# Design review: a minibinder for an NTF2 family protein

The starting design is a 65-residue helical minibinder, modelled with its second helix lying against a nuclear transport factor 2 (NTF2) family protein from Flavobacteriaceae.

Target sequence: MKKIFFVFILITIFMTQVQAQNNDIQLIEKTINYYLDGMTKHNAKSFEKAFHPNATMKWIDKKYEEVNAIEALSAYVNANDPVKTKTSIMAINTAGDAANAQLELEYDTFSYIDFMHLLKIDGKWKIVSKTYSTKTKSNKE

Starting binder: EPSRDYGLSPGAEAAARRLVEWAREGKIASVRLVLKMLPKDLKERTKEYFYDVLGEDIRRKIEDV

This is the structural model for those sequences.
């Protein structure tokens, strides 16, 4: 009797933790989709919903470079019209209020591979850092 | 102000003016990133806009993008 009740309590605690993690993954996907909407529909306002205001992009341009993400990406999407793009969320990993994600934005001859770091801030997931690389496509596929 | 028409749509020209402001503020990394992401034809016309408005000194900072 007492052992069965204890096991039931442990199973209930485990199920509650699984549900909390699933909710976080869905919320992270929502945040990432604001970014993807900004990139694919060229809607700069969506970046403000995806990124923390101080979020940065980092890349190598002969040396390490860092810029404000919302500022740079908004200028990019406002400068030109959308083109056909296929997007994928490749992975999402969470640990408490921290997370990461890997994305692909596929264009005609190349893809961007994005690595996102996120924090849960005031109950909302925000992208705080983006790094990326460019992958050249083979037309054999 | 540019001395000629570079064939930029209103949105592209507004963005080019924004990037010129960044260049004047010394935000060259941001300018280079945005130029790198632009389609080739638009990138080159935006560069020519820059050379016209900002002069030869900016060319050395962005010509290789």
């Amino acid at each position: 009797m007492k052992k069965i009740f204890f096991v039931f309590i442990l199973i209930t605690i485990f199920m509650t933790q699984v549900q909390a993690q699933n909710n976080d993954i869905q919320l992270i996907e929502k945040t990432i989709n604001y970014y993807l909407d900004g990139m694919t529909k060229h809607n700069a306002k969506s970046f403000e919903k995806a990124f923390h205001p101080n979020a940065t992009m980092k890349w190598i341009d002969k040396k390490y470079e860092e810029v404000n993400a919302i500022e740079a990406l908004s200028a990019y999407v406002n400068a030109n019209d959308p083109v056909k793009t296929k997007t994928s969320i490749m992975a999402i990993n969470t640990a408490g209020d921290a997370a990461n994600a890997q994305l692909e934005l596929e264009y005609d001859t190349f893809s961007y591979i994005d690595f996102m770091h996120l924090l849960k801030i005031d109950g909302k997931w925000k992208i705080v850092s983006k790094t990326y690389s460019t992958k050249t496509k083979s037309n054999k596929e | 102000e540019p001395s000629r028409d570079y064939g930029l749509s209103p949105g592209a020209e507004a963005a080019a003016r924004r990037l010129v402001e960044w260049a004047r503020e010394g935000k060259i990394a941001s300018v280079r990133l945005v130029l790198k992401m632009l389609p080739k034809d638009l990138k080159e016309r935006t560069k020519e806009y820059f050379y016209d408005v900002l002069g030869e000194d900016i060319r050395r900072k962005i010509e290789d993008v």

On helix 2, binder L33 rests against target M57, W59 and Y132, while binder V34 and M37 cover the area around target Y76. Helix 1 brings binder W22 to target E71 and A75. Binder K27, R32 and D64 form salt bridges with target E71, D61 and K62, respectively.

All structures and binding outcomes here are computed estimates, not measurements. Each variant is built on and compared with the baseline, the best design up to that point. Residues belong to the binder unless marked as the target's.

## W22→F and K43→R

Predicted affinity increases with W22→F and K43→R. The smaller phenylalanine ring keeps tryptophan's contacts with target E71 and A75, and L38 gains packing against target A79 and N80. Position 43, on helix 3, has no lasting target contact with either side chain. A better fit at 22 is plausible, but the effects cannot be separated. Both swaps enter the baseline.

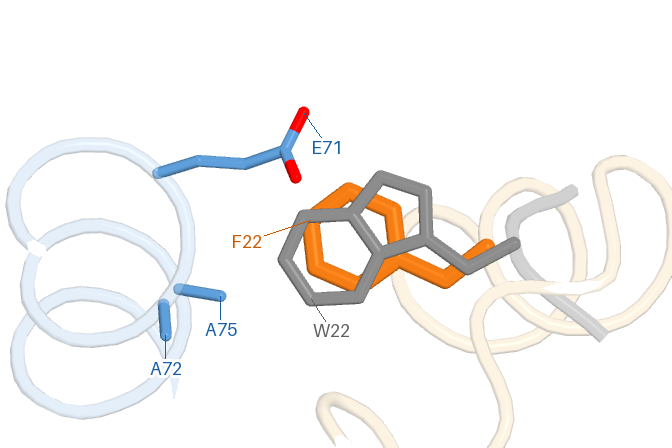
W22→F beside target E71, A72 and A75, with the old side chain gray, the new one orange and target residues blue. Throughout, dashed lines are the polar contacts of just the one model drawn; a bond that most other predictions lack is treated as absent in the text.

## R32→Y and M37→I

The helix 2 pair R32→Y and M37→I is strongly disfavored by the calculation. In the baseline, R32 pairs with target D61 and M37 lies against target Y76 and Y112. Tyrosine lacks the charge, and branched isoleucine lacks methionine's reach. Either could matter, but the variant cannot be placed reliably on the target.

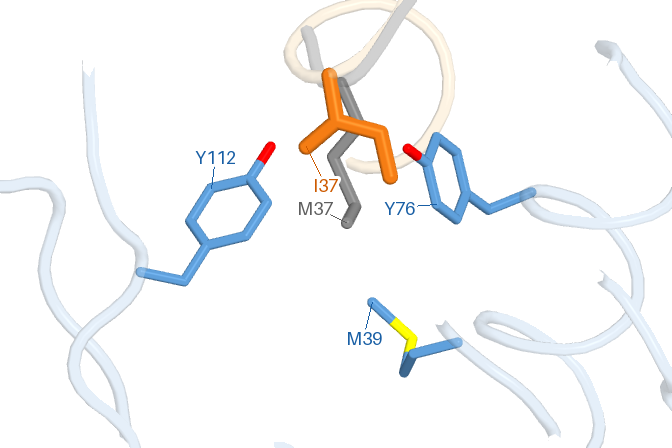
M37→I laid onto the baseline pose, near target M39, Y76 and Y112.

## A12→L and F22→Y

Together, A12→L and F22→Y are predicted to be very damaging. On helix 1, leucine enlarges a residue that only grazes target A79, and tyrosine adds a hydroxyl to the ring against target E71 and A75. Crowding is possible, though no dependable pose emerges to show it.

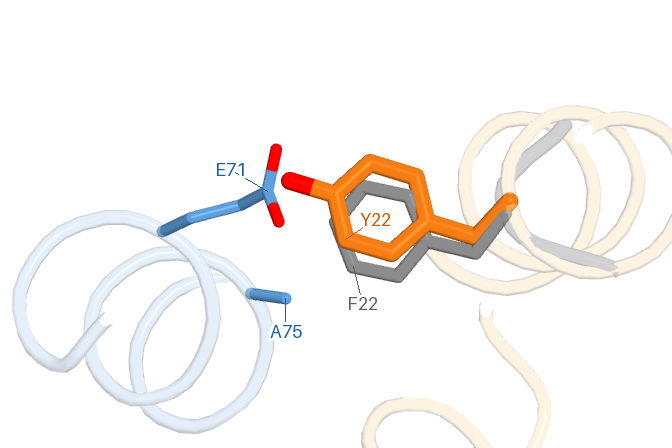
F22→Y superimposed on the baseline pose, with target E71 and A75.

## L33→A

L33→A alone sharply decreases predicted affinity. Leucine spans target M57, W59 and Y132, whereas alanine reaches only the tryptophan. M37 and L38 also lose packing. A methyl group is probably too small to fill this hydrophobic patch and steady helix 2.

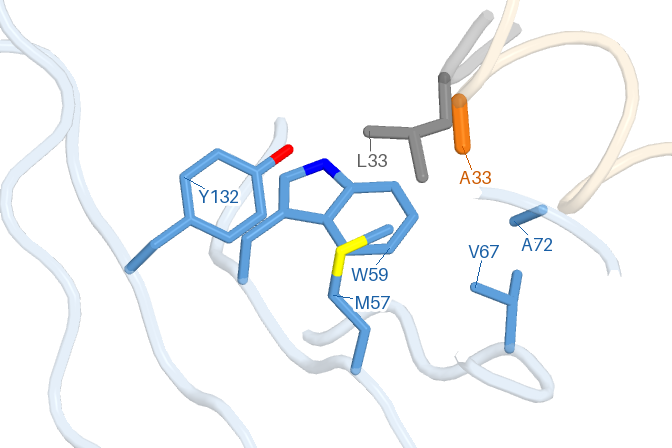
L33→A among target M57, W59, V67, A72 and Y132.

## F22→L and R43→K

The calculation disfavors F22→L combined with the reversion R43→K. Leucine still meets target E71 but loses target A75, and E25 now lies near that same glutamate, a possible source of repulsion. L33 also loses target Y132. Position 43 stays off the interface, so losing the flat ring is the likelier, though unproven, cause.

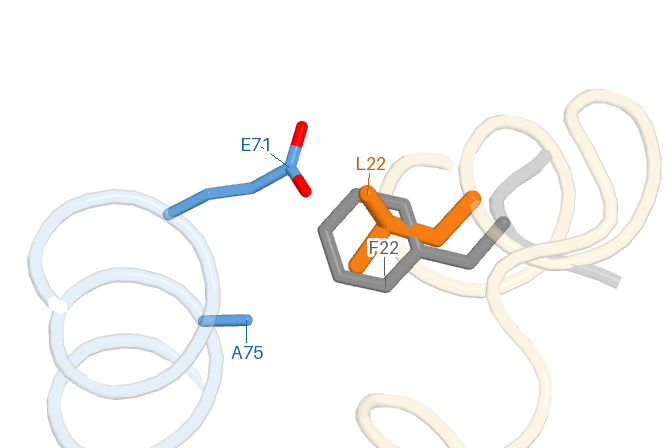
F22→L next to target E71 and A75.

## L19→V and L33→F

With L19→V and L33→F, predicted affinity decreases. Position 19 on helix 1 only brushes target A75 before and after. F33 keeps leucine's three partners and adds target A72 and L73, so the contacts do not explain the decline. The ring may fit with strain, or valine may support helix 1 less well.

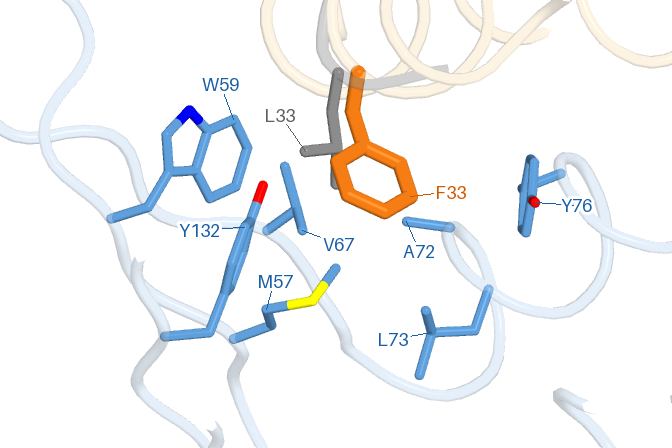
L33→F surrounded by target M57, W59, A72, L73 and Y132.

## L38→F and L42→D

Predicted affinity falls steeply with L38→F and L42→D. In the baseline, loop residue L38 contacts target A79 and N80, and L42 on helix 3 also meets that asparagine. The variant's placement is uncertain, but a bulky ring and a carboxylate may be poor substitutes for this aliphatic packing.

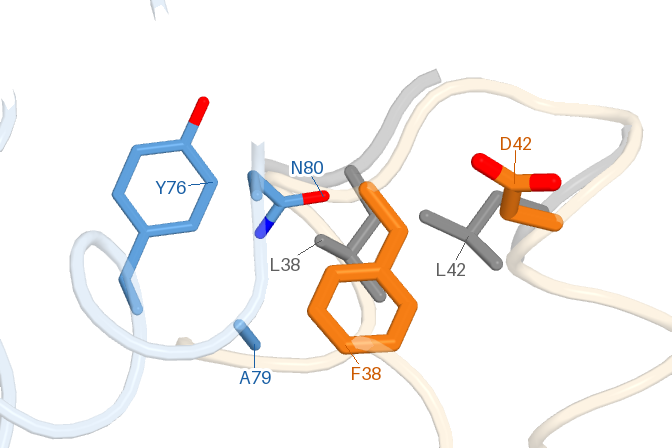
L38→F and L42→D with target Y76, A79 and N80.

## K27→R and P39→M

The loop swaps K27→R and P39→M are predicted to be highly damaging. K27 both packs and pairs with target E71, while P39 skims target N80. Arginine keeps the charge in a different shape, and methionine removes proline's backbone restraint. Without a trustworthy pose, the cause remains open.

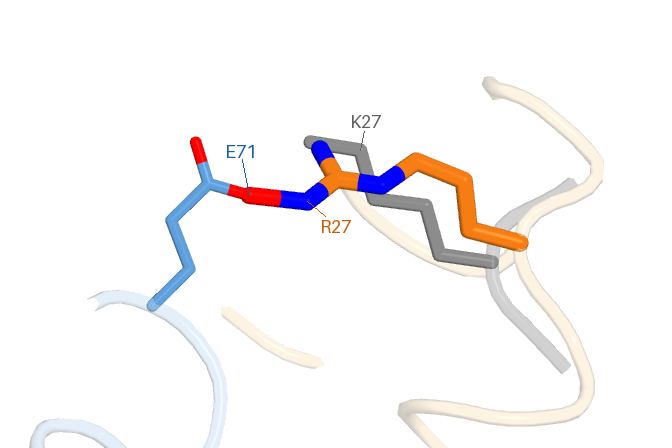
K27→R beside target E71.

## L42→R

On its own, L42→R is heavily disfavored by the calculation. Packing against target N80 gives way to a hydrogen bond with the backbone of target A79. Farther off, R32 switches from target D61 to target E65, D64 loses its bridge to target K62, and L33 loses target Y132. Accommodating the long, charged side chain seems to cost more across the interface than the hydrogen bond returns.

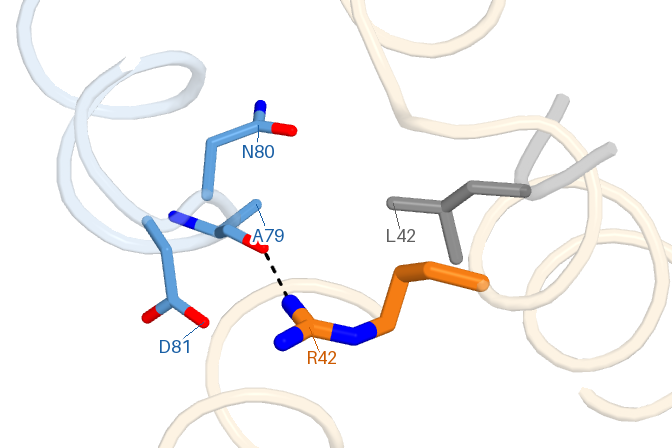
L42→R near target A79, N80 and D81.

## S3→K and T46→M

S3→K with T46→M is predicted to be advantageous. Position 3, in the N-terminal loop, has no persistent target contact either way. On helix 3, M46 just reaches target A79, where threonine had no stable partner. Methionine may extend the nonpolar surface, but so light a touch explains little. Both swaps join the baseline.

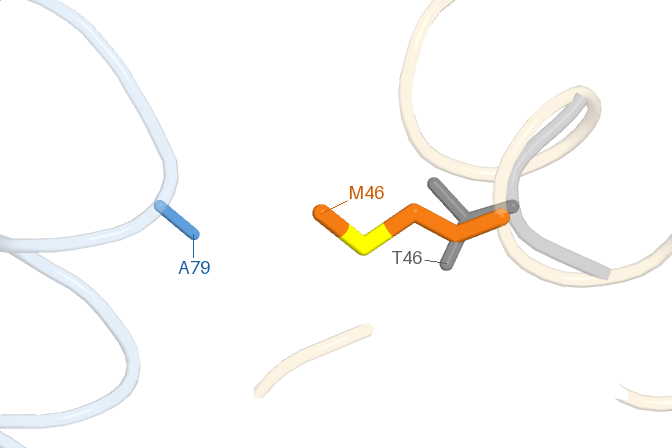
T46→M and target A79.

## A15→I and P39→D

A large decrease in predicted affinity follows A15→I and P39→D. On helix 1, I15 contacts target A79 as alanine does, while D39 gives up proline's faint contact with target N80. L33 loses target M57 and Y132, and V34 loses target Y76. Extra bulk or an altered loop may be unseating helix 2.

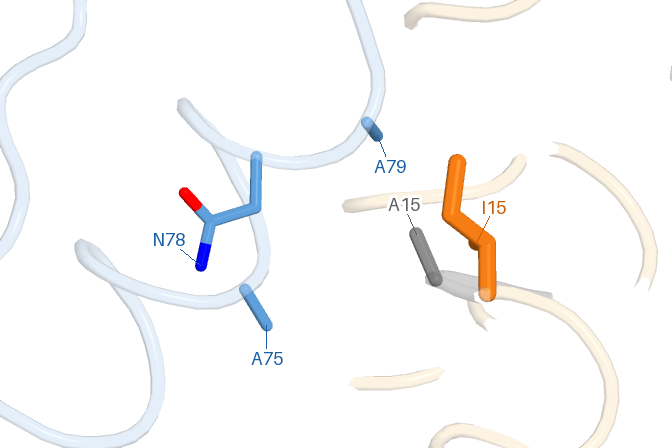
A15→I facing target A75, N78 and A79.

## S30→A and L33→K

The calculation strongly disfavors S30→A with L33→K. On helix 2, A30 settles against target V67, which serine only grazes. K33 retains leucine's partners and adds a hydrogen bond to target Y132, but F22, K27 and L38 each lose packing. The cost of putting a charge in a hydrophobic patch is a likely explanation.

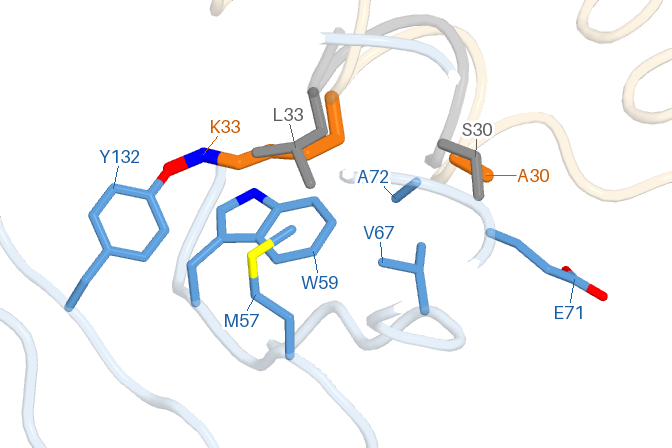
L33→K and S30→A with target M57, W59, V67, E71, A72 and Y132.

## A29→V and R32→I

Predicted affinity drops greatly with A29→V and R32→I. A29's light contacts with target W59, E65 and V67 disappear, as does R32's bridge to target D61. The binder adopts another pose, in which neither new residue holds a target contact. The lost charge or two β-branched residues in helix 2 could be responsible.

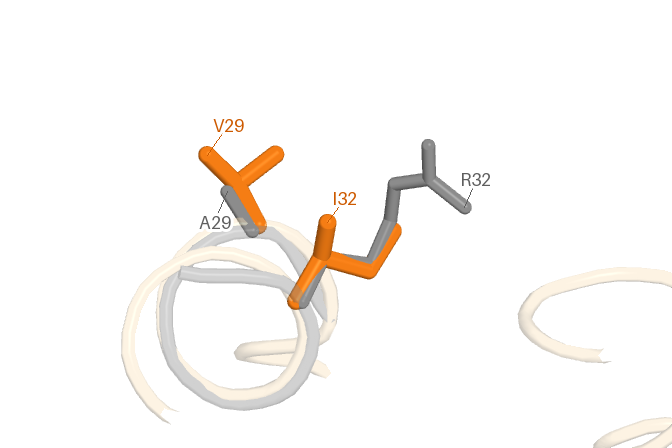
A29→V and R32→I, with the baseline binder laid onto the new pose and no target residue close enough to draw.

## A15→H and F22→Y

Combining A15→H and F22→Y is predicted to be damaging. The binder sits differently: position 15 moves from target A79 to target Y76 and N80. Y22 leaves target E71 and A75 for target N78 and A79, hydrogen bonding to the asparagine's backbone. The original arrangement may not accommodate these larger, more polar residues.

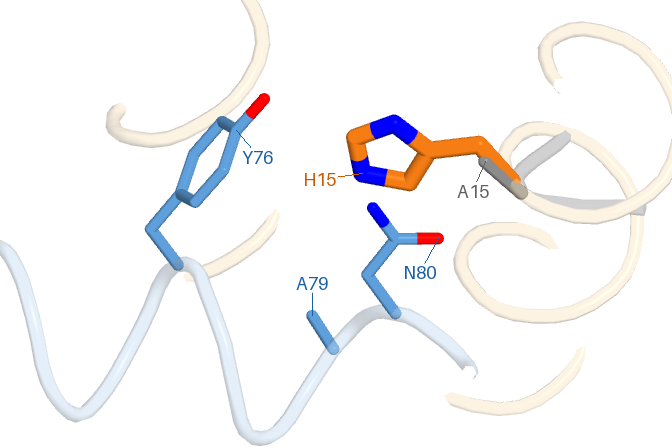
A15→H near target Y76, A79 and N80, with the baseline binder laid onto the new pose.

## F50→L

The single swap F50→L increases predicted affinity. Neither side chain at this helix 3 position steadily touches the target. Elsewhere, V34 regains target A72 and K27 loses its packing against target E71. The benefit is presumably indirect, perhaps through how the binder's helices fit together. The swap is carried forward.

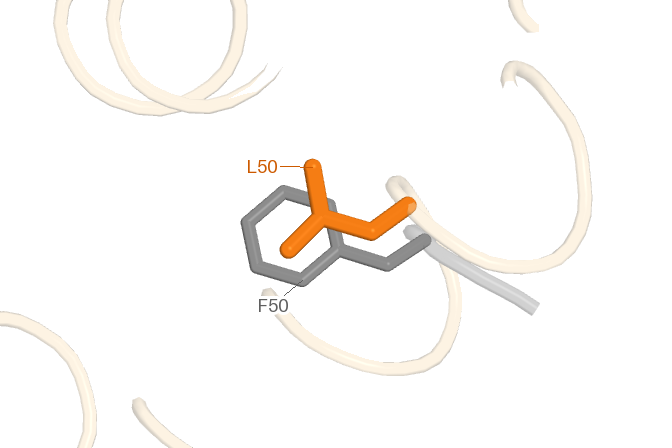
F50→L, with no target residue near enough to draw.

## S30→L and M37→F

S30→L with M37→F is disfavored by the calculation. L30 packs against target V67, E71 and A72, where serine makes only glancing contact. F37 keeps target Y76 and Y112 and trades target L73 for target M57 and Y132. Meanwhile, R18 loses a salt bridge to target E71 and F22 loses target A75, suggesting that a bulkier helix 2 displaces helix 1.

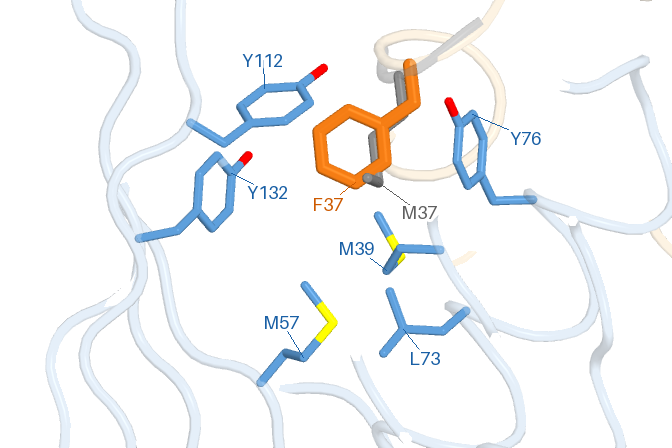
M37→F among target M39, M57, L73, Y76, Y112 and Y132.

## The resulting design and what the target wants

The best design carries S3→K, W22→F, K43→R, T46→M and F50→L. Its predicted affinity is far higher than the starting design's, and its interface is modelled with confidence.

Final binder: EPKRDYGLSPGAEAAARRLVEFAREGKIASVRLVLKMLPKDLRERMKEYLYDVLGEDIRRKIEDV

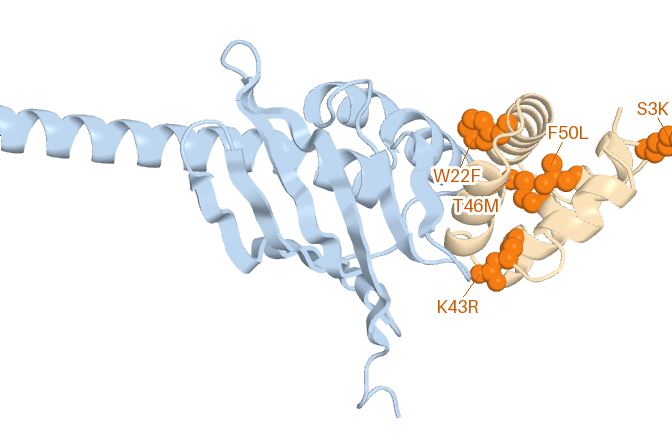
The final complex, with the target pale blue, the binder pale orange and side chains that differ from the start as orange spheres.

The predictions favor medium-sized hydrophobic side chains on helix 2: L33 against target M57, W59 and Y132, V34 against target A72, A75 and Y76, and M37 against target L73, Y76 and Y112. Around them, the favored design has small A15 at target A79, aromatic F22 at target E71 and A75, and L38 at target Y76 and N80. Complementary charges complete the interface, with R18 and K27 at target E71, R32 at target D61, and D64 at target K62.

The clearest things to avoid, each tested alone, are alanine at 33 and arginine at 42. Paired swaps argue less directly against charge at 33, rings at 33 or 37, bulk at 15, and replacing F22 or R32. Added contacts and hydrogen bonds do not reliably raise predicted affinity. The calculations favor preserving the helix 2 face and its salt bridges while adjusting positions outside it, such as 50 on helix 3.